# Mutating a nanobody against a bacterial MIP18 family-like domain-containing protein

Target sequence: MNEKLIGAVLEKLREVMDPETGVDVVRMRLIENLVCDEDGDISYTFRPSSPLCPIAVPLAMEIIQAVSDVPGVNRQHMQVVDYVQADQLNALLKTILQS

Starting nanobody: QVQLQESGGGLVQAGGSLRLSCTTSGRGIIVVAGSWFRQAPGEEREFVGAINMRRGTTDYADSVKGRFTISRDNAKNTFYLQMNSLKTEDTAVYYCAALILGPDPDNVHGLYWGQGTQVTVSS

Predicted structure:
């Protein structure tokens, strides 16, 4: 587990704000189960604040961009949970993130 | 305003082929990923496949691998589903969906859906 990289990712994610609350996604606990291996491959869960969150997709894309901007991150995997379109979004995210 | 429109659906005999198109319209948008889903009556919407619009890499459901191919034309913001060796089990309403980025301040980022096109495969 790469604790330095995990710390850097969390620090970067504090810059990503939920526009409805004005609070960052880390403090809101929207990011769960963040793990990173020694190669810089990172995995985490994104849980929108509600199943019908109207900004879930834009917020997910901002999170993905922020994570990708952290030096040392190689690949990332986001699993979206508790969202009405989670299955559909996860399928598309898998395609975007695995290549 | 972002709009997705499917075309190319219809009736085809088993073993035949059909090509669907999904055209995305909207000012200044970028289509990040294109995808196809399908839904038969009384069933949940099923993932068919997706394409990374920038890289052209694809992913498919096991049920269609080797028979279906997704391609794109970025100049037209269009992606396609080529369906070969069709089976009666492929009968469904086919929906395109796209992850879209738009310019600020319009904030049109999101997952957008078409209205669906019927594909019917007869024996």

All structures here are predicted, and each mutation's effect is inferred from a model's assessment of the interface, not measured.

## Step 1: Ser35Leu and Leu111Thr

With Ser35Leu and Leu111Thr in the nanobody (numbered sequentially along its chain), the modelled interface deteriorates sharply. Originally, Ser35 in CDR1 rests against target Leu92, and Leu111 in CDR3 against target Gln85. The variant cannot be placed reliably, so crowding at 35 and lost nonpolar surface at 111 are only possible causes. The starting design remains the running best.

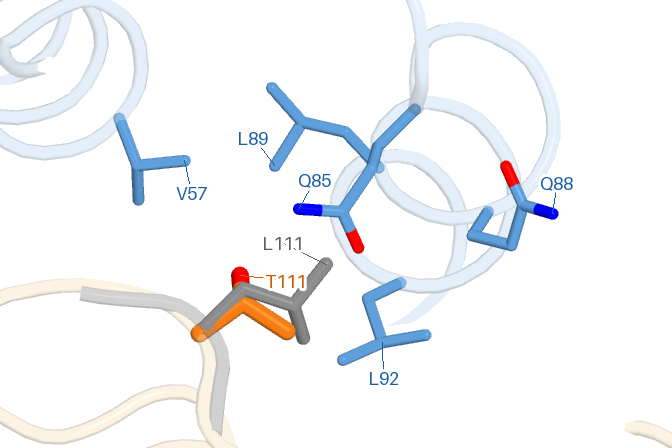
Leu111Thr is overlaid on the earlier pose, old side chain gray and new orange, with target Val57, Gln85, Gln88, Leu89 and Leu92 in blue. In every panel, a dashed line is a polar contact in that particular model; the text counts only contacts that most of the models share.

## Step 2: Asp106Leu and Gly110Asp

The CDR3 mutations Asp106Leu and Gly110Asp are together expected to help, and both enter the running best. Their own contacts do not explain why: before and after, position 106 has no steady partner and 110 only grazes target Val57. Elsewhere, binder Asn52 gains hydrogen bonds to target Thr95, and binder Val108 meets target Pro58. Binder Phe37 leaves target Leu92, and binder Trp113 loses its hydrogen bond to target Gln85.

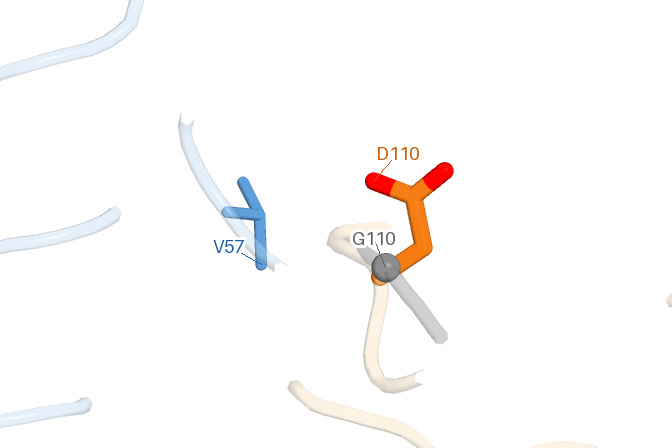
Gly110Asp appears beside target Val57.

## Step 3: Arg55Phe and Asp59Tyr

Arg55Phe and Asp59Tyr, both in CDR2, are expected to hurt badly and are dropped. Arg55 only brushes the target's C-terminal end, but Asp59 forms a salt bridge with target Lys94. Tyrosine cannot supply that negative charge, which may be why no dependable complex emerges.

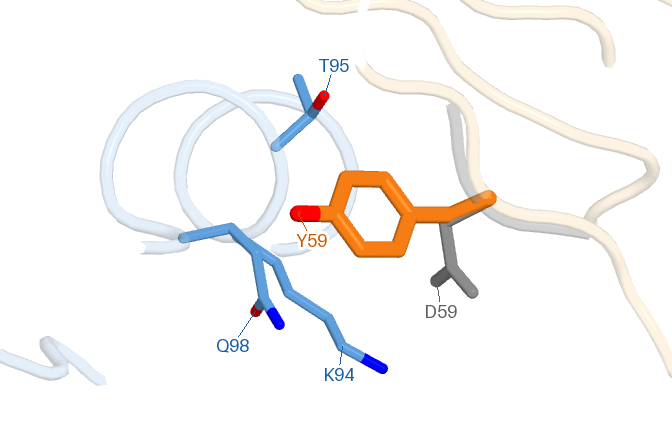
Asp59Tyr is laid onto the earlier pose near target Lys94, Thr95 and Gln98.

## Step 4: Ala33Arg and Ser35Asp

Combining Ala33Arg with Ser35Asp makes the modelled interface deteriorate severely, so neither stays. In the running best, both small CDR1 residues lie against target Leu92, and Ala33 also meets target Ile96. The variant's placement is uncertain, plausibly because burying charges against these hydrocarbon side chains costs them their favorable interactions with water.

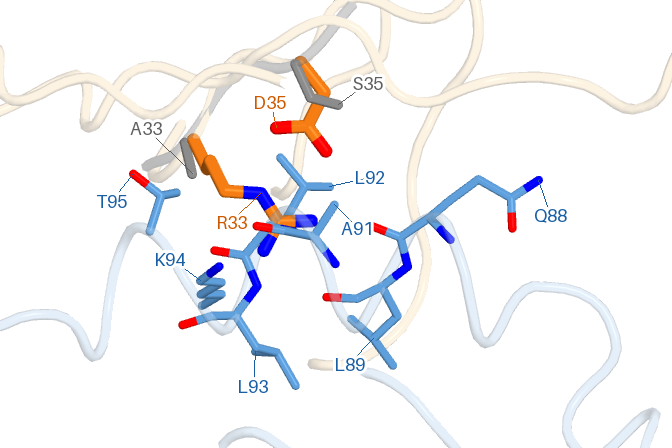
Ala33Arg and Ser35Asp are superposed on the earlier pose, with target residues including Gln88, Leu92 and Thr95.

## Step 5: Leu99Gln and Leu111Asn

Leu99Gln and Leu111Asn are expected to hurt greatly, and the running best stands. Binder Leu99 in CDR3 nestles among target Met61, Leu92 and Ile96, while binder Leu111 touches target Gln85. The model finds no convincing arrangement for the variant. Polar amides probably substitute poorly for leucine, especially against the nonpolar patch facing position 99.

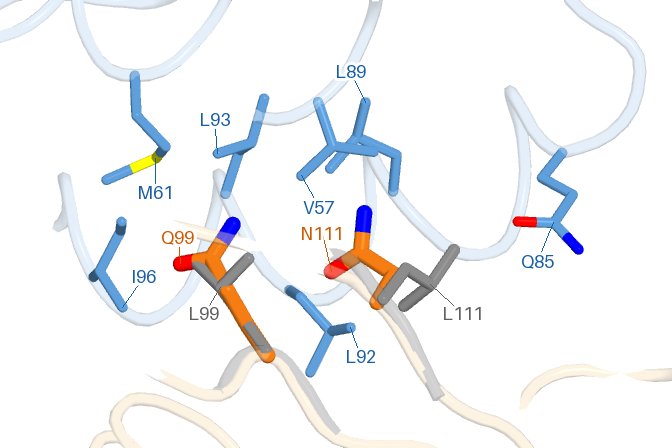
Leu99Gln and Leu111Asn are overlaid on the earlier pose near target Met61, Gln85, Leu92 and Ile96.

## Step 6: Ala50Phe and Leu99Thr

After Ala50Phe and Leu99Thr, the modelled interface deteriorates steeply, and the pair is discarded. Ala50 in CDR2 sits against target Thr95, where a ring may not fit. Threonine at 99 is shorter and more polar than leucine, and may cover target Met61, Leu92 and Ile96 less well. Without a trustworthy pose, both explanations remain tentative.

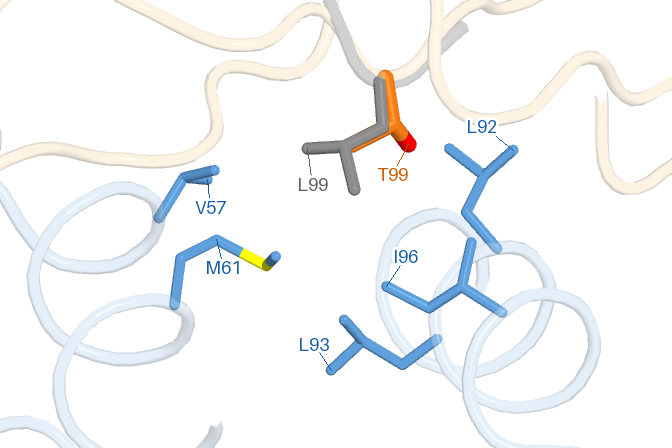
Leu99Thr is set on the earlier pose among target Val57, Met61, Leu92, Leu93 and Ile96.

## Step 7: His109Ala and Leu111Ile

His109Ala with Leu111Ile leaves the modelled interface about as good as before, so the running best is unchanged. Alanine keeps histidine's contact with target Met61. Isoleucine reaches beyond target Gln85 to Val57, Gln88, Leu89 and Leu92, and binder Trp113 regains its hydrogen bond. Possibly offsetting this, target Thr95 loses its packing with binder Ala50 and its bond to the backbone of binder Asn52.

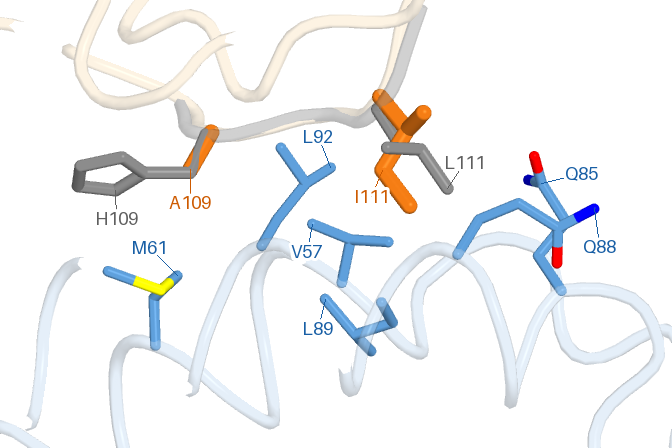
His109Ala and Leu111Ile appear with target Val57, Met61, Gln85, Gln88, Leu89 and Leu92.

## Step 8: Ser35Leu and Ile51His

Ser35Leu, now paired with Ile51His, is expected to hurt considerably, and neither is kept. Ser35 contacts target Leu92, whereas Ile51 in CDR2 hardly reaches target Thr95. The variant has no reliable pose. A second setback involving Leu35 suggests limited room there, although histidine could also disturb the nanobody's own packing.

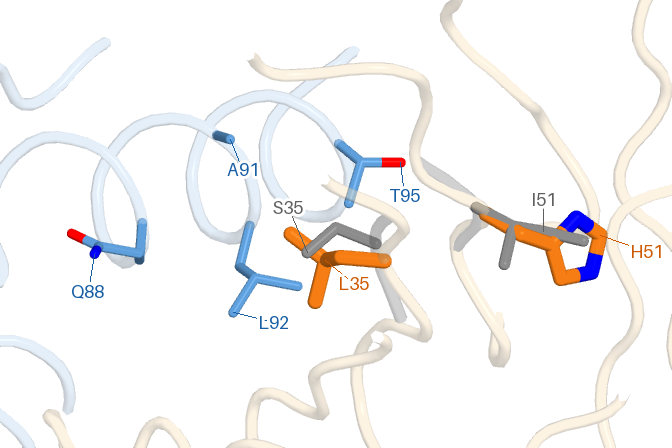
Ser35Leu and Ile51His are laid onto the earlier pose beside target Gln88, Ala91, Leu92 and Thr95.

## Step 9: Ile51Asp and Arg55Tyr

Under Ile51Asp and Arg55Tyr, the modelled interface deteriorates markedly, and both are set aside. Position 51 still skims target Thr95, while Tyr55 loses arginine's faint contact with target Gln98 and Ser99. Binder Ala33 and Ser35 come away from target Leu92, and binder Glu44 approaches the like-charged target Asp87. Some hydrogen bonds are gained, but the pattern suggests a less favorable seating overall.

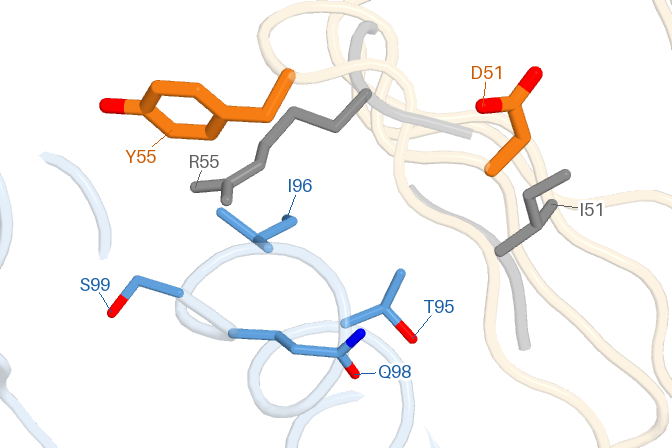
Ile51Asp and Arg55Tyr are shown with target Thr95, Ile96, Gln98 and Ser99.

## Step 10: Ala33Ser and Leu111Ile

With Ala33Ser and Leu111Ile, the modelled interface improves, giving a new running best. Ser33 preserves alanine's packing against target Leu92 and Ile96 while adding hydrogen bonds to target Thr95 and the Leu92 backbone. Ile111 again spreads across target Val57, Gln85, Gln88, Leu89 and Leu92.

The neighboring gains and losses of step 7 recur, and binder Asp59 now also leans against target Lys94. That comparison hints that serine's hydroxyl matters, but does not isolate it, because step 7 also removes His109.

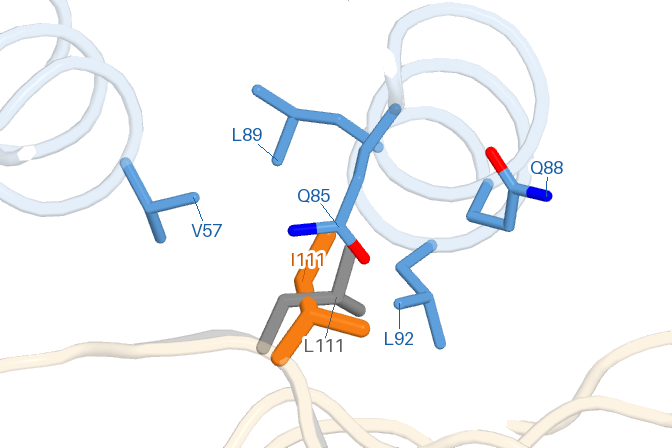
Leu111Ile is shown among target Val57, Gln85, Gln88, Leu89 and Leu92.

## Step 11: Ile51Tyr and Ile111Glu

Ile51Tyr and Ile111Glu are expected to hurt severely, so both isoleucines stay. The model cannot settle on a pose. Glutamate would bring a charge to the patch Ile111 covers, including target Val57, Leu89 and Leu92. Ile51 scarcely meets target Thr95, yet all three replacements accompany large setbacks, perhaps because it supports the nanobody's fold.

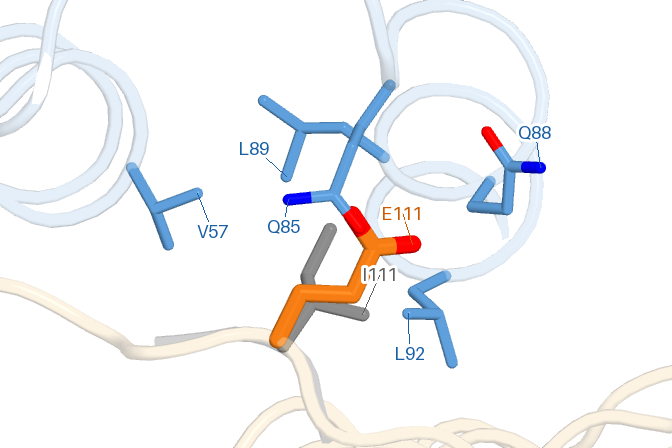
Ile111Glu is overlaid on the earlier pose against target Val57, Gln85, Gln88, Leu89 and Leu92.

## Step 12: Ala98Tyr and Asp110Trp

Introducing Ala98Tyr and Asp110Trp makes the modelled interface deteriorate drastically, and the running best holds. Ala98 lightly touches target Leu92, as Asp110 does target Val57. Light contact need not mean spare room: the two large rings may distort CDR3, though their contacts cannot be assigned with confidence.

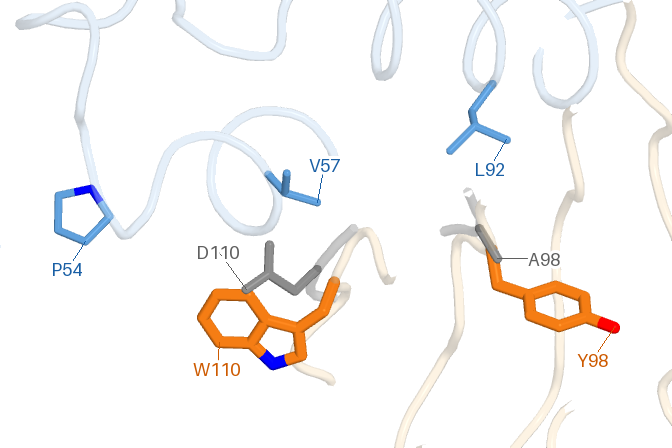
Ala98Tyr and Asp110Trp appear with target Pro54, Val57 and Leu92.

## Step 13: Ala50Phe and Leu99Phe

Ala50Phe with Leu99Phe is expected to hurt substantially and is not carried forward. Ala50 now only grazes target Ala91 and Thr95, while Leu99 presses against target Met61 and Leu92. Both replacements are nonpolar, yet no credible pose results, which points toward size or shape. Since Ala50Phe also features in step 6, it could account for both setbacks.

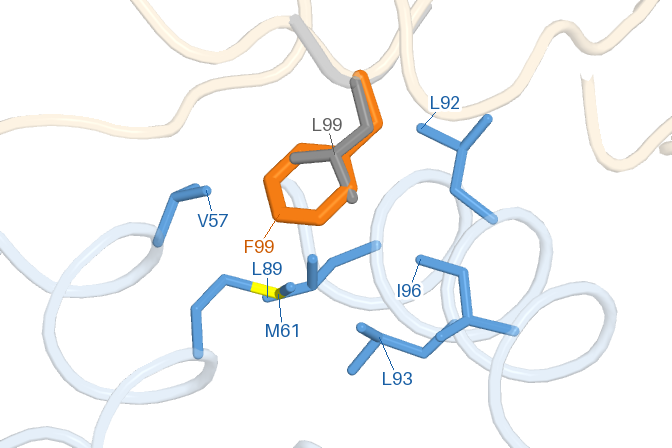
Leu99Phe is superposed on the earlier pose, with target residues including Met61, Leu92 and Ile96.

## Step 14: Ser33Tyr and Val108Tyr

Following Ser33Tyr and Val108Tyr, the modelled interface deteriorates heavily, and neither is retained. Ser33 hydrogen-bonds to the target helix at Leu92 and Thr95, and binder Val108 rests on target Pro58. The variant's position is unresolved, but tyrosine's hydroxyl probably lies too far from the backbone to reproduce serine's close-range bonds.

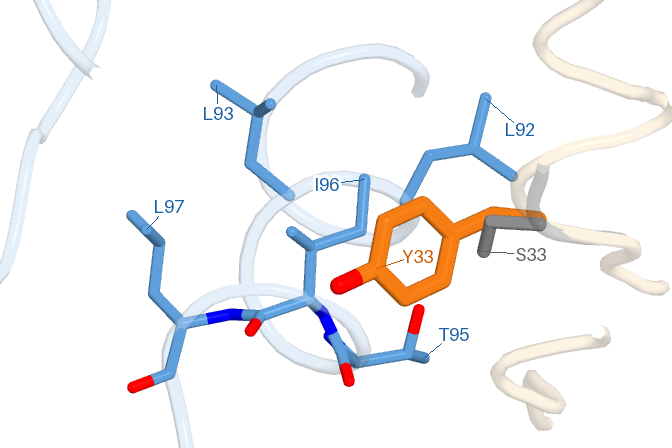
Ser33Tyr is placed on the earlier pose beside target Leu92, Leu93, Thr95, Ile96 and Leu97.

## Step 15: Val32Arg and Asn107Arg

Val32Arg and Asn107Arg are jointly expected to help, and both join the running best. In CDR1, valine's packing against target Ile96 dwindles to a glancing touch with arginine. Position 107 in CDR3 has no stable target contact either way, and binder Val108 loses its packing against target Pro58. These contacts do not explain the gain.

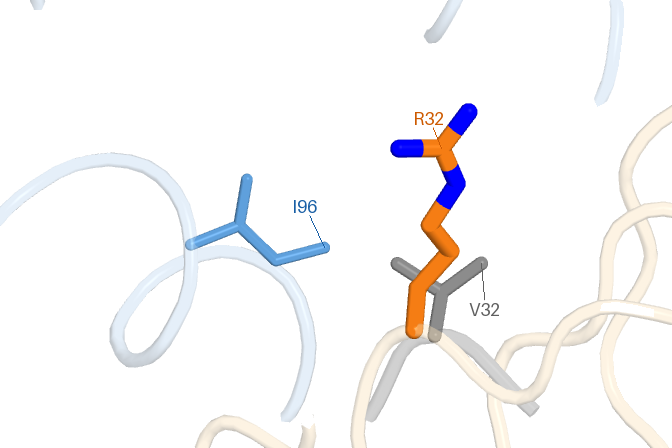
Val32Arg appears next to target Ile96.

## Step 16: Ala50Tyr and His109Trp

With Ala50Tyr and His109Trp, the modelled interface deteriorates greatly, so both are dropped. Tyr50 lies against target Lys94 and Thr95, more contact than alanine makes, and Trp109 keeps histidine's contact with target Met61. However, binder Ser33 loses its hydrogen bond to target Thr95, and binder Asp59 its packing against target Lys94. The added bulk may displace more useful interactions.

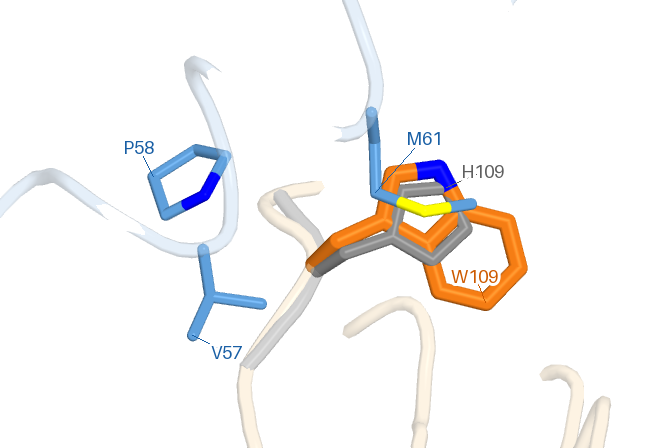
His109Trp is shown with target Val57, Pro58 and Met61.

## The final design and what the target wants

The overall best comes from step 15 and carries Val32Arg, Ala33Ser, Asp106Leu, Asn107Arg, Gly110Asp and Leu111Ile. Its interface is confidently modelled and predicted to be far better than the starting one.

Final nanobody: QVQLQESGGGLVQAGGSLRLSCTTSGRGIIVRSGSWFRQAPGEEREFVGAINMRRGTTDYADSVKGRFTISRDNAKNTFYLQMNSLKTEDTAVYYCAALILGPDPLRVHDIYWGQGTQVTVSS

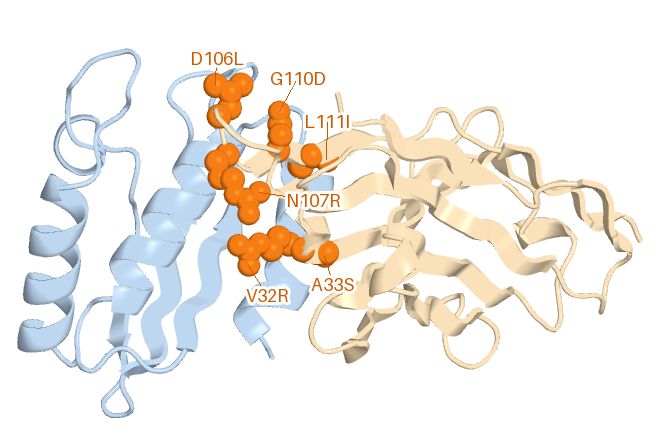
The whole final complex shows the target in pale blue and the binder in pale orange, with side chains that differ from the start as orange spheres.

The predictions favor a close fit around target Leu92 and its helix. On the binder, that means small, uncharged residues at 33 and 35, with Ser33 supplying hydrogen bonds, and medium-sized aliphatic residues at 99 and 111. Leu99 covers target Met61 and Leu92, while Ile111 spans target Val57, Gln85, Gln88, Leu89 and Leu92.

Around this core, the favored design pairs binder Asp59 with target Lys94, binder Asn52 with target Thr95, and binder His109 with target Met61. Framework aromatics complete the surface: Phe37 and Trp113 meet target Gln88, Phe47 meets target Ala91, and Trp113 hydrogen-bonds to target Gln85.

The predictions disfavor bulk at binder positions 33, 35 and 50, polar replacements at 99 and 111, charges against the nonpolar core, and replacing Ile51 or Asp59. Every variant that adds an aromatic ring fares much worse. Because all mutations come in pairs, these preferences are inferences from recurring patterns, not isolated effects.